A tryptophan on one of the target's helices lies between two loops of the starting nanobody, with a glutamate one turn further along. The target is a restriction endonuclease type II-like domain-containing protein from Micromonosporaceae, or possibly one domain of it. All structures and binding effects described here are computed predictions, and none has been measured.

Target sequence: MTDFQRAVHRRLTAAGLRAVPQFRIGNFKVDFMIATPDGRRLAVECDGDSYHGAEAFAHDLRRQAILERVGNCVFVRLRASVFHRDPDAAMRPVWERAEELGLIVTSRADT

Starting nanobody: QVQLQESGGGLVQPGGSLRLSCAASGTTVSNWLMGWYRQAPGKERELVASIWSKGRTNYAESVEGRFTISRDNVKNTLYLQMNSLKPEDTAMYYCRDMIKESWGQGTQVTVSS

Predicted starting complex, target first:
């Protein structure tokens, strides 16, 4: 896990959200997956600040569409530069989607 | 700086009620996620109830139907109404801003005859 991924994971855990790192859906992996008992999921991707070429970008869009359909998940992408500048602001979409999806917080405090 | 100050704990008989309060400063009780935790002797600290910014609540199974989390945005205070208390509810109760990762000092609740 990168330092960026570790920082995001710590914040998810502190909020009581059980995030499974490197979650597999078929041949694809997402950085973090958070599920509810009713099967709806939140996928969180920790992206670097660049995409190289139109082919890589098109691949990422197709990958996300497949994961959303097959994994029954809502996708949130975080950019490293945005997170390092203002981690609270960068995490807002994560909290918004978590509330909308009704994600269940765990009963254990994390340190 | 976030400060959270709990009050309202005490000694109560089984079946009784208590209302815990958590006065907040440096944050708002309508921030993304606020919660009440408890820690019984010899056990790990556990989440009892949580409330999201738009009012959605979540409860531990052991307290569902007996405890109610709420807040007063004007007083900037978080509450935990505890009814039908059992000896198993005996613990130190903590208020937490779960996004800013801030803890209160705790208030003791003891349920004993």
């Amino acid at each position: 896990m990168t330092d960026f991924q570790r920082a995001v994971h710590r914040r998810l855990t502190a909020a009581g959200l059980r995030a499974v790192p490197q979650f597999r859906i078929g041949n694809f992996k997402v950085d973090f997956m958070i599920a509810t008992p009713d099967g709806r999921r939140l996928a969180v991707e920790c992206d670097g600040d660049s995409y190289h070429g139109a082919e890589a970008f098109a691949h990422d869009l197709r990958r996300q569409a497949i994961l959303e359909r097959v994994g029954n998940c809502v996708f949130v992408r975080l950019r490293a530069s945005v997170f390092h500048r203002d981690p609270d602001a960068a995490m807002r979409p994560v909290w918004e989607r978590a509330e909308e999806l009704g994600l269940i917080v765990t009963s254990r405090a994390d340190t | 700086q976030v400060q959270l100050q709990e009050s309202g704990g005490g000694l109560v008989q089984p079946g009784g009620s208590l209302r815990l309060s958590c006065a907040a400063s440096g944050t708002t009780v309508s921030n993304w996620l606020m919660g009440w935790y408890r820690q019984a002797p010899g056990k790990e600290r556990e989440l009892v109830a949580s409330i999201w910014s738009k009012g959605r609540t979540n409860y531990a199974e052991s307290v569902e139907g007996r405890f109610t989390i709420s807040r007063d945005n004007v007083k900037n205070t978080l509450y935990l109404q505890m009814n039908s208390l059992k000896p198993e509810d005996t613990a130190m109760y903590y208020c937490r801003d779960m996004i800013k990762e801030s803890w209160g000092q705790g208030t003791q609740v003891t349920v004993s005859s």

Numbering runs sequentially along each chain, not by an antibody scheme. The tryptophan is target Trp95, touched by binder Trp32 in CDR1 and Ile99 in CDR3. The glutamate, target Glu99, meets CDR2. CDR3 also reaches the target helix carrying Arg10, Ala14 and Ala15, while the framework lies along the target loop from Val105 to Ala109. Each round mutates the current lead, initially the starting nanobody.

## Round 1: binder Ile99

If isoleucine 99 is changed to proline, binding to the target is likely to be far poorer. The isoleucine rests against target Trp95, whereas the variant cannot be placed with confidence. Proline shortens the side chain's reach and constrains the backbone, either of which could unsettle CDR3.

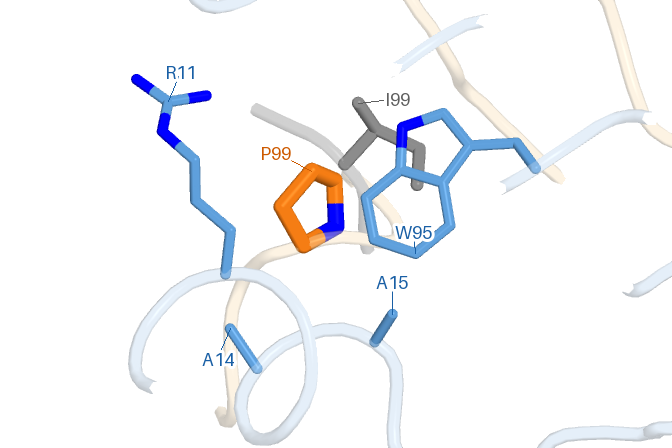
Isoleucine 99 to proline, with the old side chain gray, the new one orange, and target Arg11, Ala14, Ala15 and Trp95 blue. Each close-up shows one of several predicted models, with close polar atoms joined by dashes; only those that persist from model to model count as bonds in the text.

## Round 2: binder Asn58

Once asparagine 58 becomes lysine, predicted affinity is much lower. This CDR2 asparagine only grazes target Ile104, yet the variant has no reliable binding mode. So light a contact does not explain the loss.

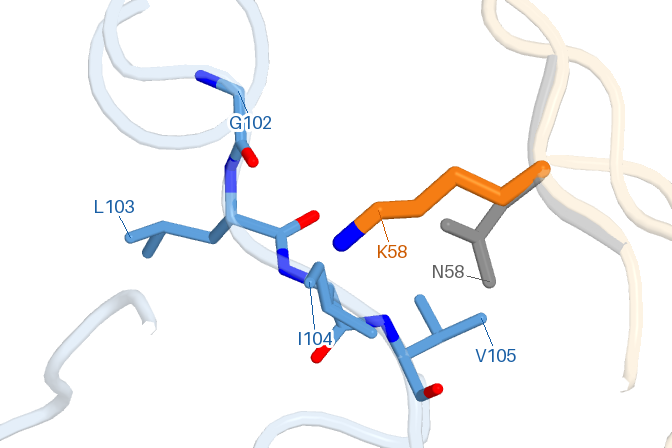
Asparagine 58 to lysine, overlaid on the current lead's pose, with target Gly102, Leu103, Ile104 and Val105.

## Round 3: binder Ser53

The serine 53 to threonine variant is predicted to lose much of its affinity. The CDR2 serine hydrogen-bonds to target Glu99, and the variant's placement is uncertain. Threonine keeps a hydroxyl, so the trouble may be its extra methyl branching close to the backbone.

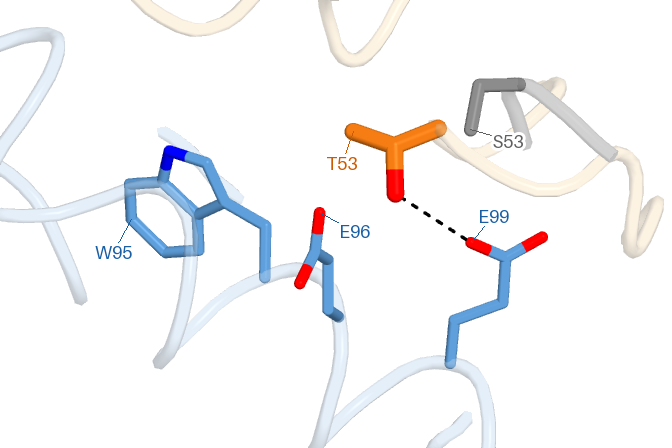
Serine 53 to threonine, with target Trp95, Glu96 and Glu99.

## Round 4: binder Trp32, Ser50 and Asn58

When introduced together, tryptophan 32 to methionine, serine 50 to asparagine and asparagine 58 to arginine severely impair predicted binding. The CDR1 tryptophan lies against target Arg92, Trp95 and Glu96, while the two CDR2 residues merely brush target Val105 and Ile104, respectively. No dependable complex emerges, and no single mutation can be blamed.

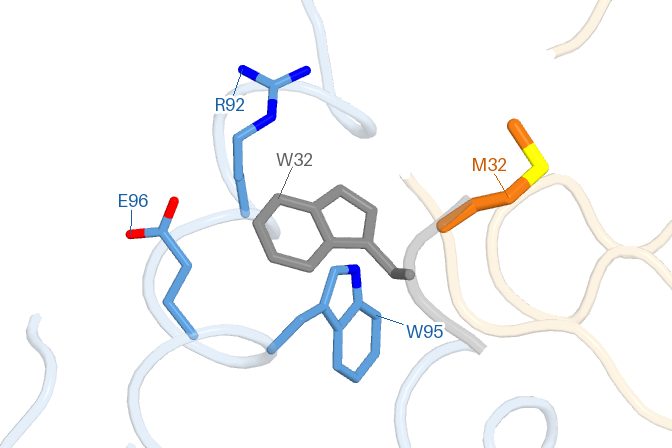
Tryptophan 32 to methionine, with target Arg92, Trp95 and Glu96.

## Round 5: binder Leu33, Trp52 and Glu101

If leucine 33 to serine, tryptophan 52 to arginine and glutamate 101 to aspartate are combined, binding is expected to be far poorer. In the current lead, Leu33 skims target Ala15 and Val105, and Trp52 covers target Trp95, Ala98 and Glu99. Binder Glu101 forms a salt bridge with target Arg10 and touches Ala14. The variant's contacts are uncertain, but lost nonpolar surface and a shorter acid could both contribute.

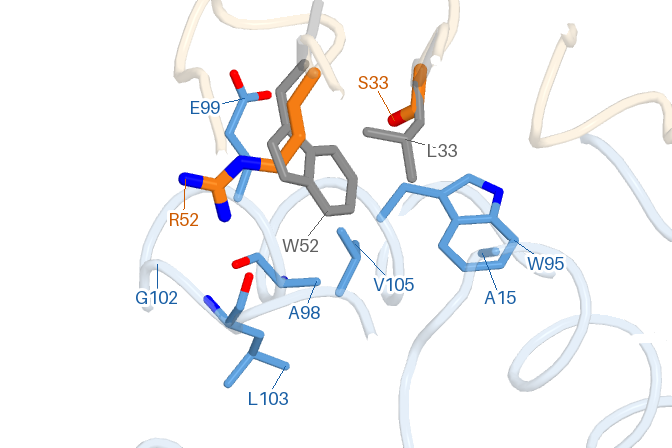
Tryptophan 52 to arginine and leucine 33 to serine, overlaid on the current lead's pose, with target Ala15, Trp95, Ala98, Glu99 and Val105.

## Round 6: binder Trp52

Once tryptophan 52 becomes tyrosine, computed affinity is much lower. The variant finds no convincing fit on the target. Aromatic character alone seems insufficient, perhaps because CDR2 needs the broad indole ring to cover the helix around target Ala98.

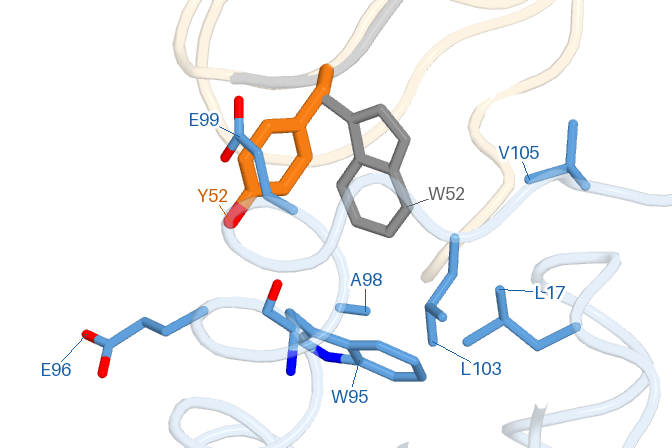
Tryptophan 52 to tyrosine, overlaid on the current lead's pose, with target Leu17, Trp95, Ala98, Glu99 and Val105.

## Round 7: binder Lys54, Met98 and Ile99

The variant combining lysine 54 to arginine, methionine 98 to phenylalanine and isoleucine 99 to glutamate loses a great deal of predicted affinity. The original residues touch target Glu99, Ala15 and Trp95, respectively, and their replacements cannot be reliably located. Putting a charge into the nonpolar contact with target Trp95 is a plausible cost, though this round does not isolate it.

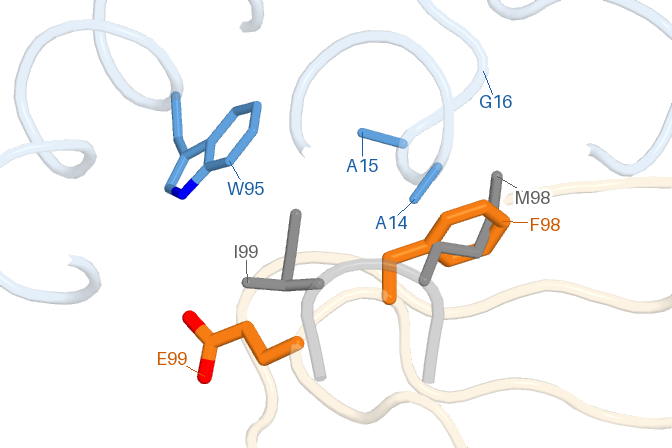
Isoleucine 99 to glutamate and methionine 98 to phenylalanine, overlaid on the current lead's pose, with target Ala14, Ala15, Gly16 and Trp95.

## Round 8: binder Ile99

When introduced alone, isoleucine 99 to leucine sharply impairs modelled binding. Leucine is equally large and similarly hydrophobic, yet the complex becomes uncertain. Together with the proline result, this suggests that the contact with target Trp95, or the loop presenting it, depends on isoleucine's shape.

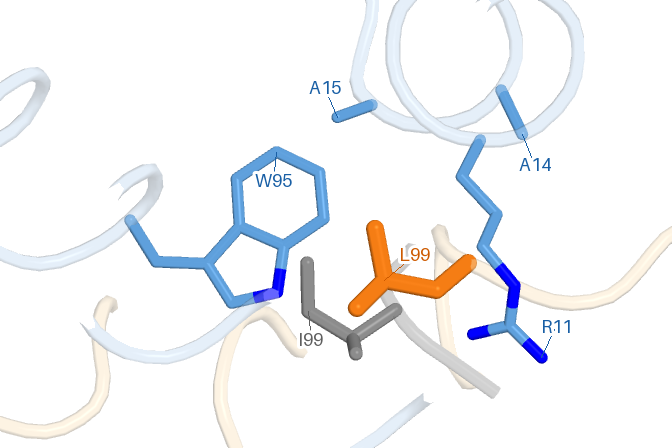
Isoleucine 99 to leucine, with target Arg11, Ala14, Ala15 and Trp95.

## Round 9: binder Leu33, Arg56 and Arg96

If leucine 33 to alanine, arginine 56 to serine and arginine 96 to glutamine are made together, binding is predicted to be far poorer. Beforehand, Leu33 lightly touches target Ala15 and Val105, Arg56 leans on target Gly102, and Arg96 hydrogen-bonds to the backbone of target Ala14. Each CDR receives a shorter side chain, and the variant has no settled position. Lost reach at any of these sites could be responsible.

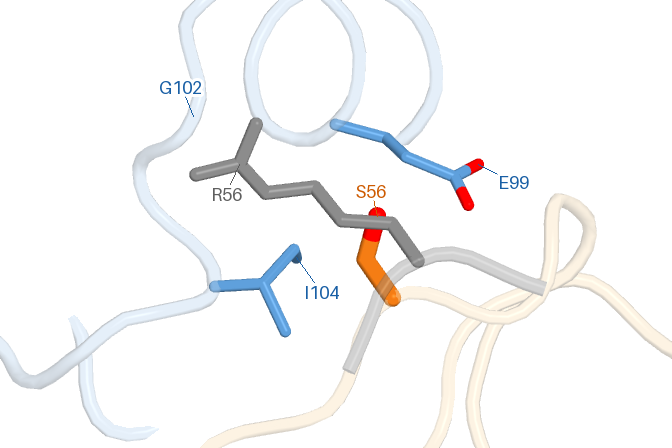
Arginine 56 to serine, with target Glu99, Gly102 and Ile104.

## Round 10: binder Trp52

Once tryptophan 52 becomes leucine, affinity is expected to be much lower. No trustworthy arrangement replaces the ring's contacts with target Trp95, Ala98 and Glu99. Since tyrosine also fares badly, the size and flat shape of tryptophan probably matter beyond simple hydrophobicity.

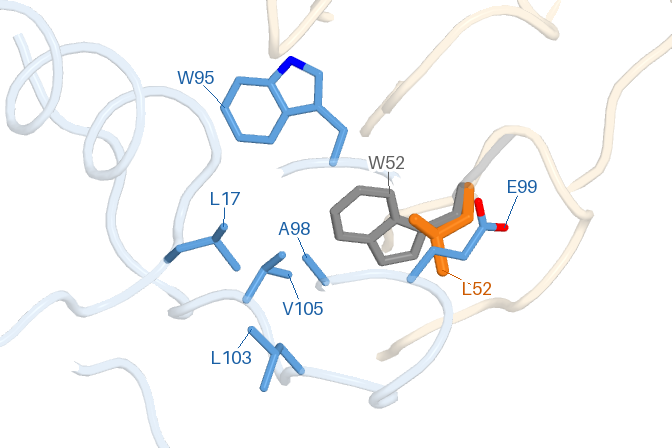
Tryptophan 52 to leucine, overlaid on the current lead's pose, with target Leu17, Trp95, Ala98, Glu99 and Val105.

## Round 11: binder Ser53

The serine 53 to arginine variant gains predicted affinity and becomes the current lead. The serine's hydrogen bond to target Glu99 gives way to a salt bridge and a hydrogen bond from the binder's backbone to the same glutamate. Elsewhere, binder Trp52 picks up target Val105, while framework Trp103 leaves target Ala109. Arginine probably suits this spot because it complements the acid and, unlike threonine, does not branch near the backbone.

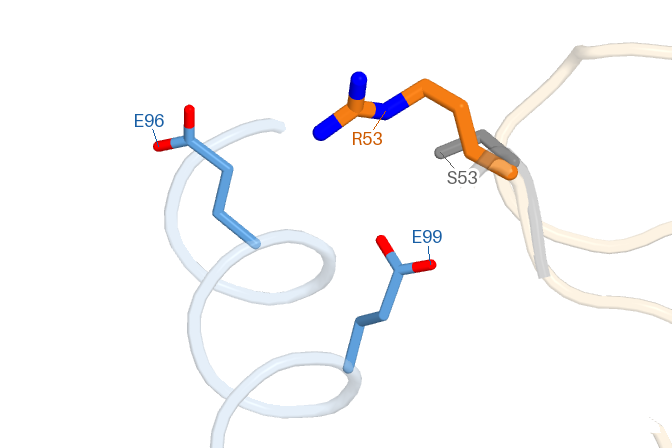
Serine 53 to arginine, with target Glu96 and Glu99.

## Round 12: binder Leu33, Arg53 and Ile99

When introduced into the new lead, leucine 33 to alanine, arginine 53 to tyrosine and isoleucine 99 to leucine greatly impair predicted binding. The variant cannot be confidently positioned. Alanine trims a side chain now seated against target Ala15 and Val105, and tyrosine cannot form the salt bridge with target Glu99. Their shares are unknown, because the leucine mutation is already damaging by itself in round 8.

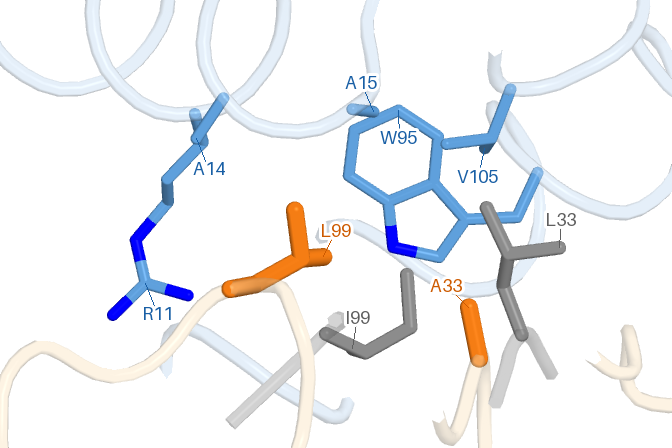
Isoleucine 99 to leucine and leucine 33 to alanine, with target Ala14, Ala15, Trp95 and Val105.

## Round 13: binder Met98

If methionine 98 is changed to asparagine, binding is expected to be better, and the mutation is carried forward. Asparagine keeps this CDR3 position against target Ala15 and adds a hydrogen bond to that residue's backbone. A short amide seems well matched to a spot where a small target side chain leaves the main chain accessible.

Other contacts shift too. Binder Arg56 gains a hydrogen bond to the backbone of target Glu99, binder Trp103 returns to target Ala109, and binder Arg53 loses its backbone hydrogen bond to the glutamate.

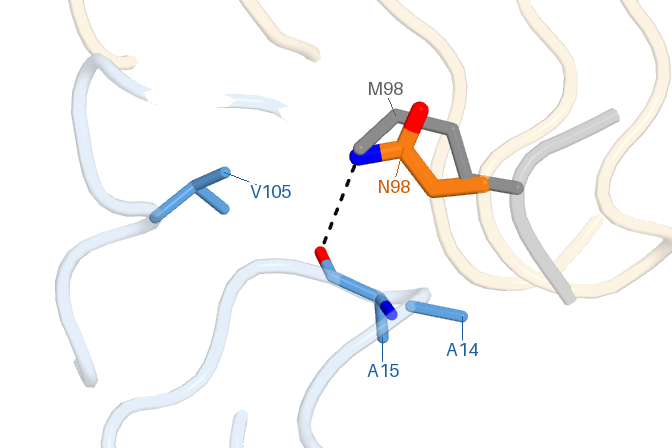
Methionine 98 to asparagine, with target Ala14, Ala15 and Val105.

## Round 14: binder Asn31, Trp32 and Thr57

Once asparagine 31 to serine, tryptophan 32 to proline and threonine 57 to isoleucine are in the sequence, predicted affinity is higher, and all three join the current lead. Proline keeps the contact with target Trp95 but gives up target Arg92 and Glu96. Binder positions 31 in CDR1 and 57 in CDR2 make no lasting contact before or after. Binder Arg56 now lies against target Glu99 and bonds to it through its own backbone. Proline may stiffen CDR1 usefully, but the gain cannot be assigned to any one mutation.

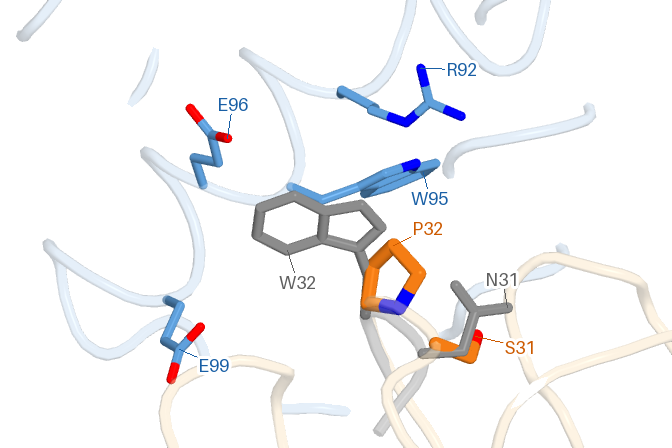
Tryptophan 32 to proline and asparagine 31 to serine, with target Arg92, Trp95, Glu96 and Glu99.

## Round 15: binder Gly55

The glycine 55 to histidine variant is predicted to lose much of its affinity. The glycine's backbone hydrogen-bonds to target Glu99, and with histidine no clear binding mode remains. Glycine allows backbone angles that other residues resist, so a side chain here may distort the CDR2 turn.

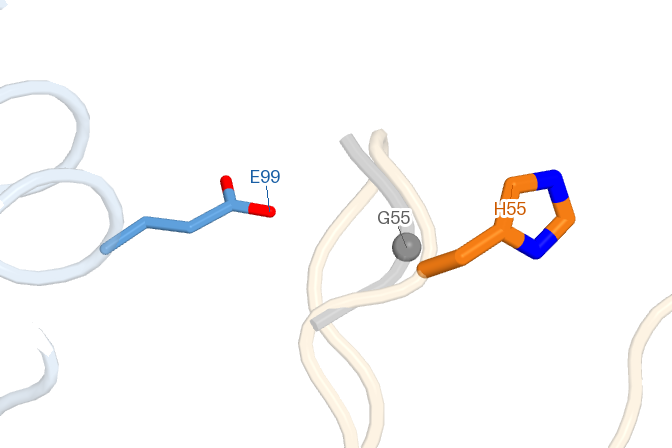
Glycine 55 to histidine, overlaid on the current lead's pose, with target Glu99.

## Round 16: binder Asn98

When introduced into the current lead, asparagine 98 to methionine strongly impairs computed binding. The restored methionine touches target Val105, giving up both the packing and the hydrogen bond at target Ala15. Binder Leu33 and Leu47 lose target Val105, and binder Trp52 loses target Leu17. The longer side chain may be displacing its neighbours as well as removing a polar anchor.

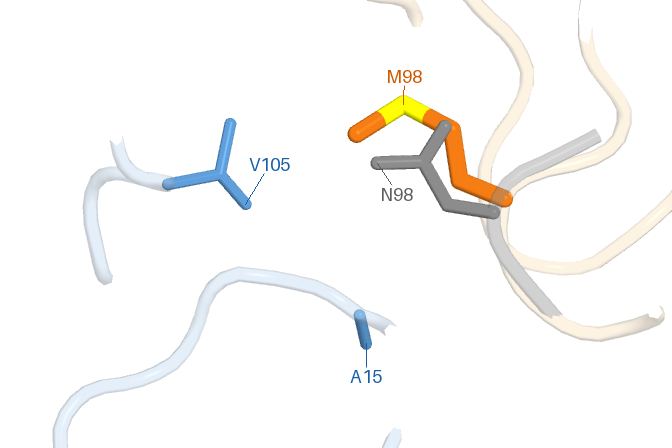
Asparagine 98 to methionine, with target Ala15 and Val105.

## Round 17: binder Asn98

If asparagine 98 is changed to valine, binding is expected to be far poorer. Valine still touches target Ala15, but its side chain cannot hydrogen-bond. Binder Arg96 also loses its bond to the backbone of target Ala14, while binder Arg45 and Trp52 part from target Ala109 and Leu17, respectively. Alongside the methionine results, this suggests that nonpolar contact cannot replace the amide.

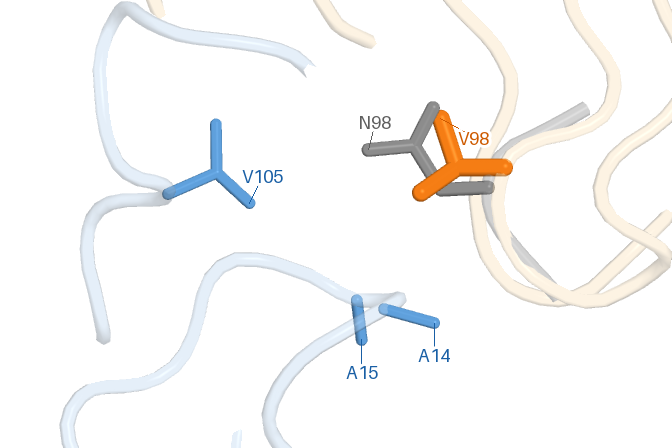
Asparagine 98 to valine, with target Ala14, Ala15 and Val105.

## Round 18: binder Lys54

The lysine 54 to methionine variant roughly keeps its predicted affinity, and the current lead retains lysine. Both residues lie against target Glu99 and hydrogen-bond to it through their backbone. This CDR2 position therefore appears to depend little on its positive charge.

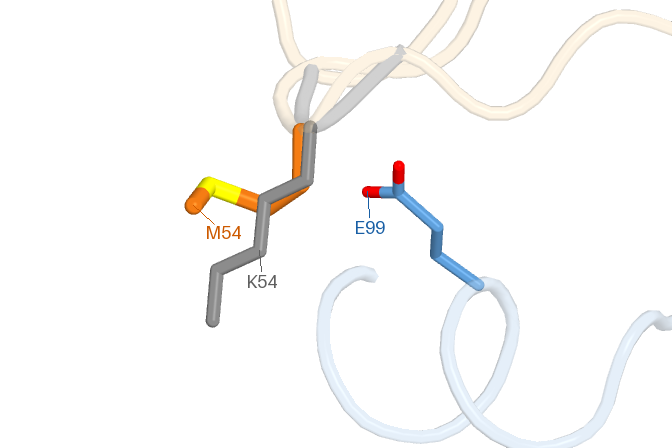
Lysine 54 to methionine, with target Glu99.

## What this target wants

The best design is the lead from round 14, which is predicted to bind far better than the starting nanobody and has a confidently modelled interface. It carries asparagine 31 to serine, tryptophan 32 to proline, serine 53 to arginine, threonine 57 to isoleucine and methionine 98 to asparagine.

Final nanobody: QVQLQESGGGLVQPGGSLRLSCAASGTTVSSPLMGWYRQAPGKERELVASIWRKGRINYAESVEGRFTISRDNVKNTLYLQMNSLKPEDTAMYYCRDNIKESWGQGTQVTVSS

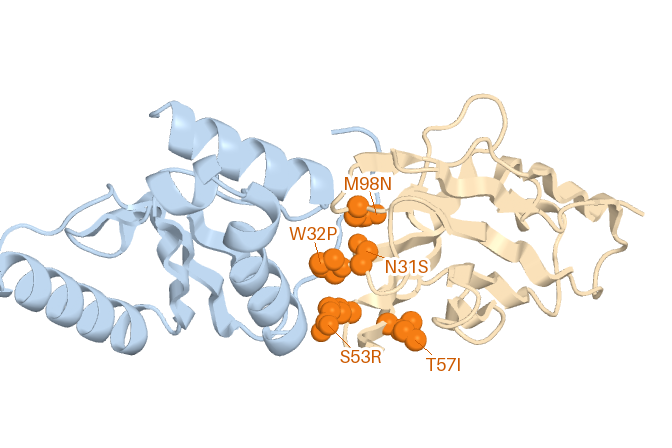
The whole final complex, with the target pale blue, the binder pale orange and the side chains that differ from the start as orange spheres.

The predictions favor a CDR2 turn that holds target Glu99 through the backbone of binder residues 53 to 56. Arginine is preferred at 53, although its salt bridge is absent from the final model, so charge may not be the whole reason. Glycine is favored at 55, while 54 accepts lysine or methionine. Beside the turn, binder Trp52 supplies a broad ring against target Leu17, Ala98, Glu99 and Val105.

In CDR3, the predictions favor asparagine at 98 to bond with the backbone of target Ala15, and isoleucine at 99 against target Trp95. Proline at binder position 32 also fits against that tryptophan, though it is tested only with companion mutations.

Around this core, binder Leu33 touches target Ala15 and Val105, binder Arg96 bonds to the backbone of target Ala14, and binder Lys100 and Glu101 form salt bridges with target Asp88 and Arg10, respectively. Framework Tyr37, Arg45, Leu47 and Trp103 hold the target loop from Val105 to Ala109. None of these binder residues is mutated alone, so their individual importance remains open.

The predictions argue against smaller side chains at binder position 52, threonine at 53, histidine at 55, lysine at 58, nonpolar replacements at 98, and even as mild a change as leucine at 99.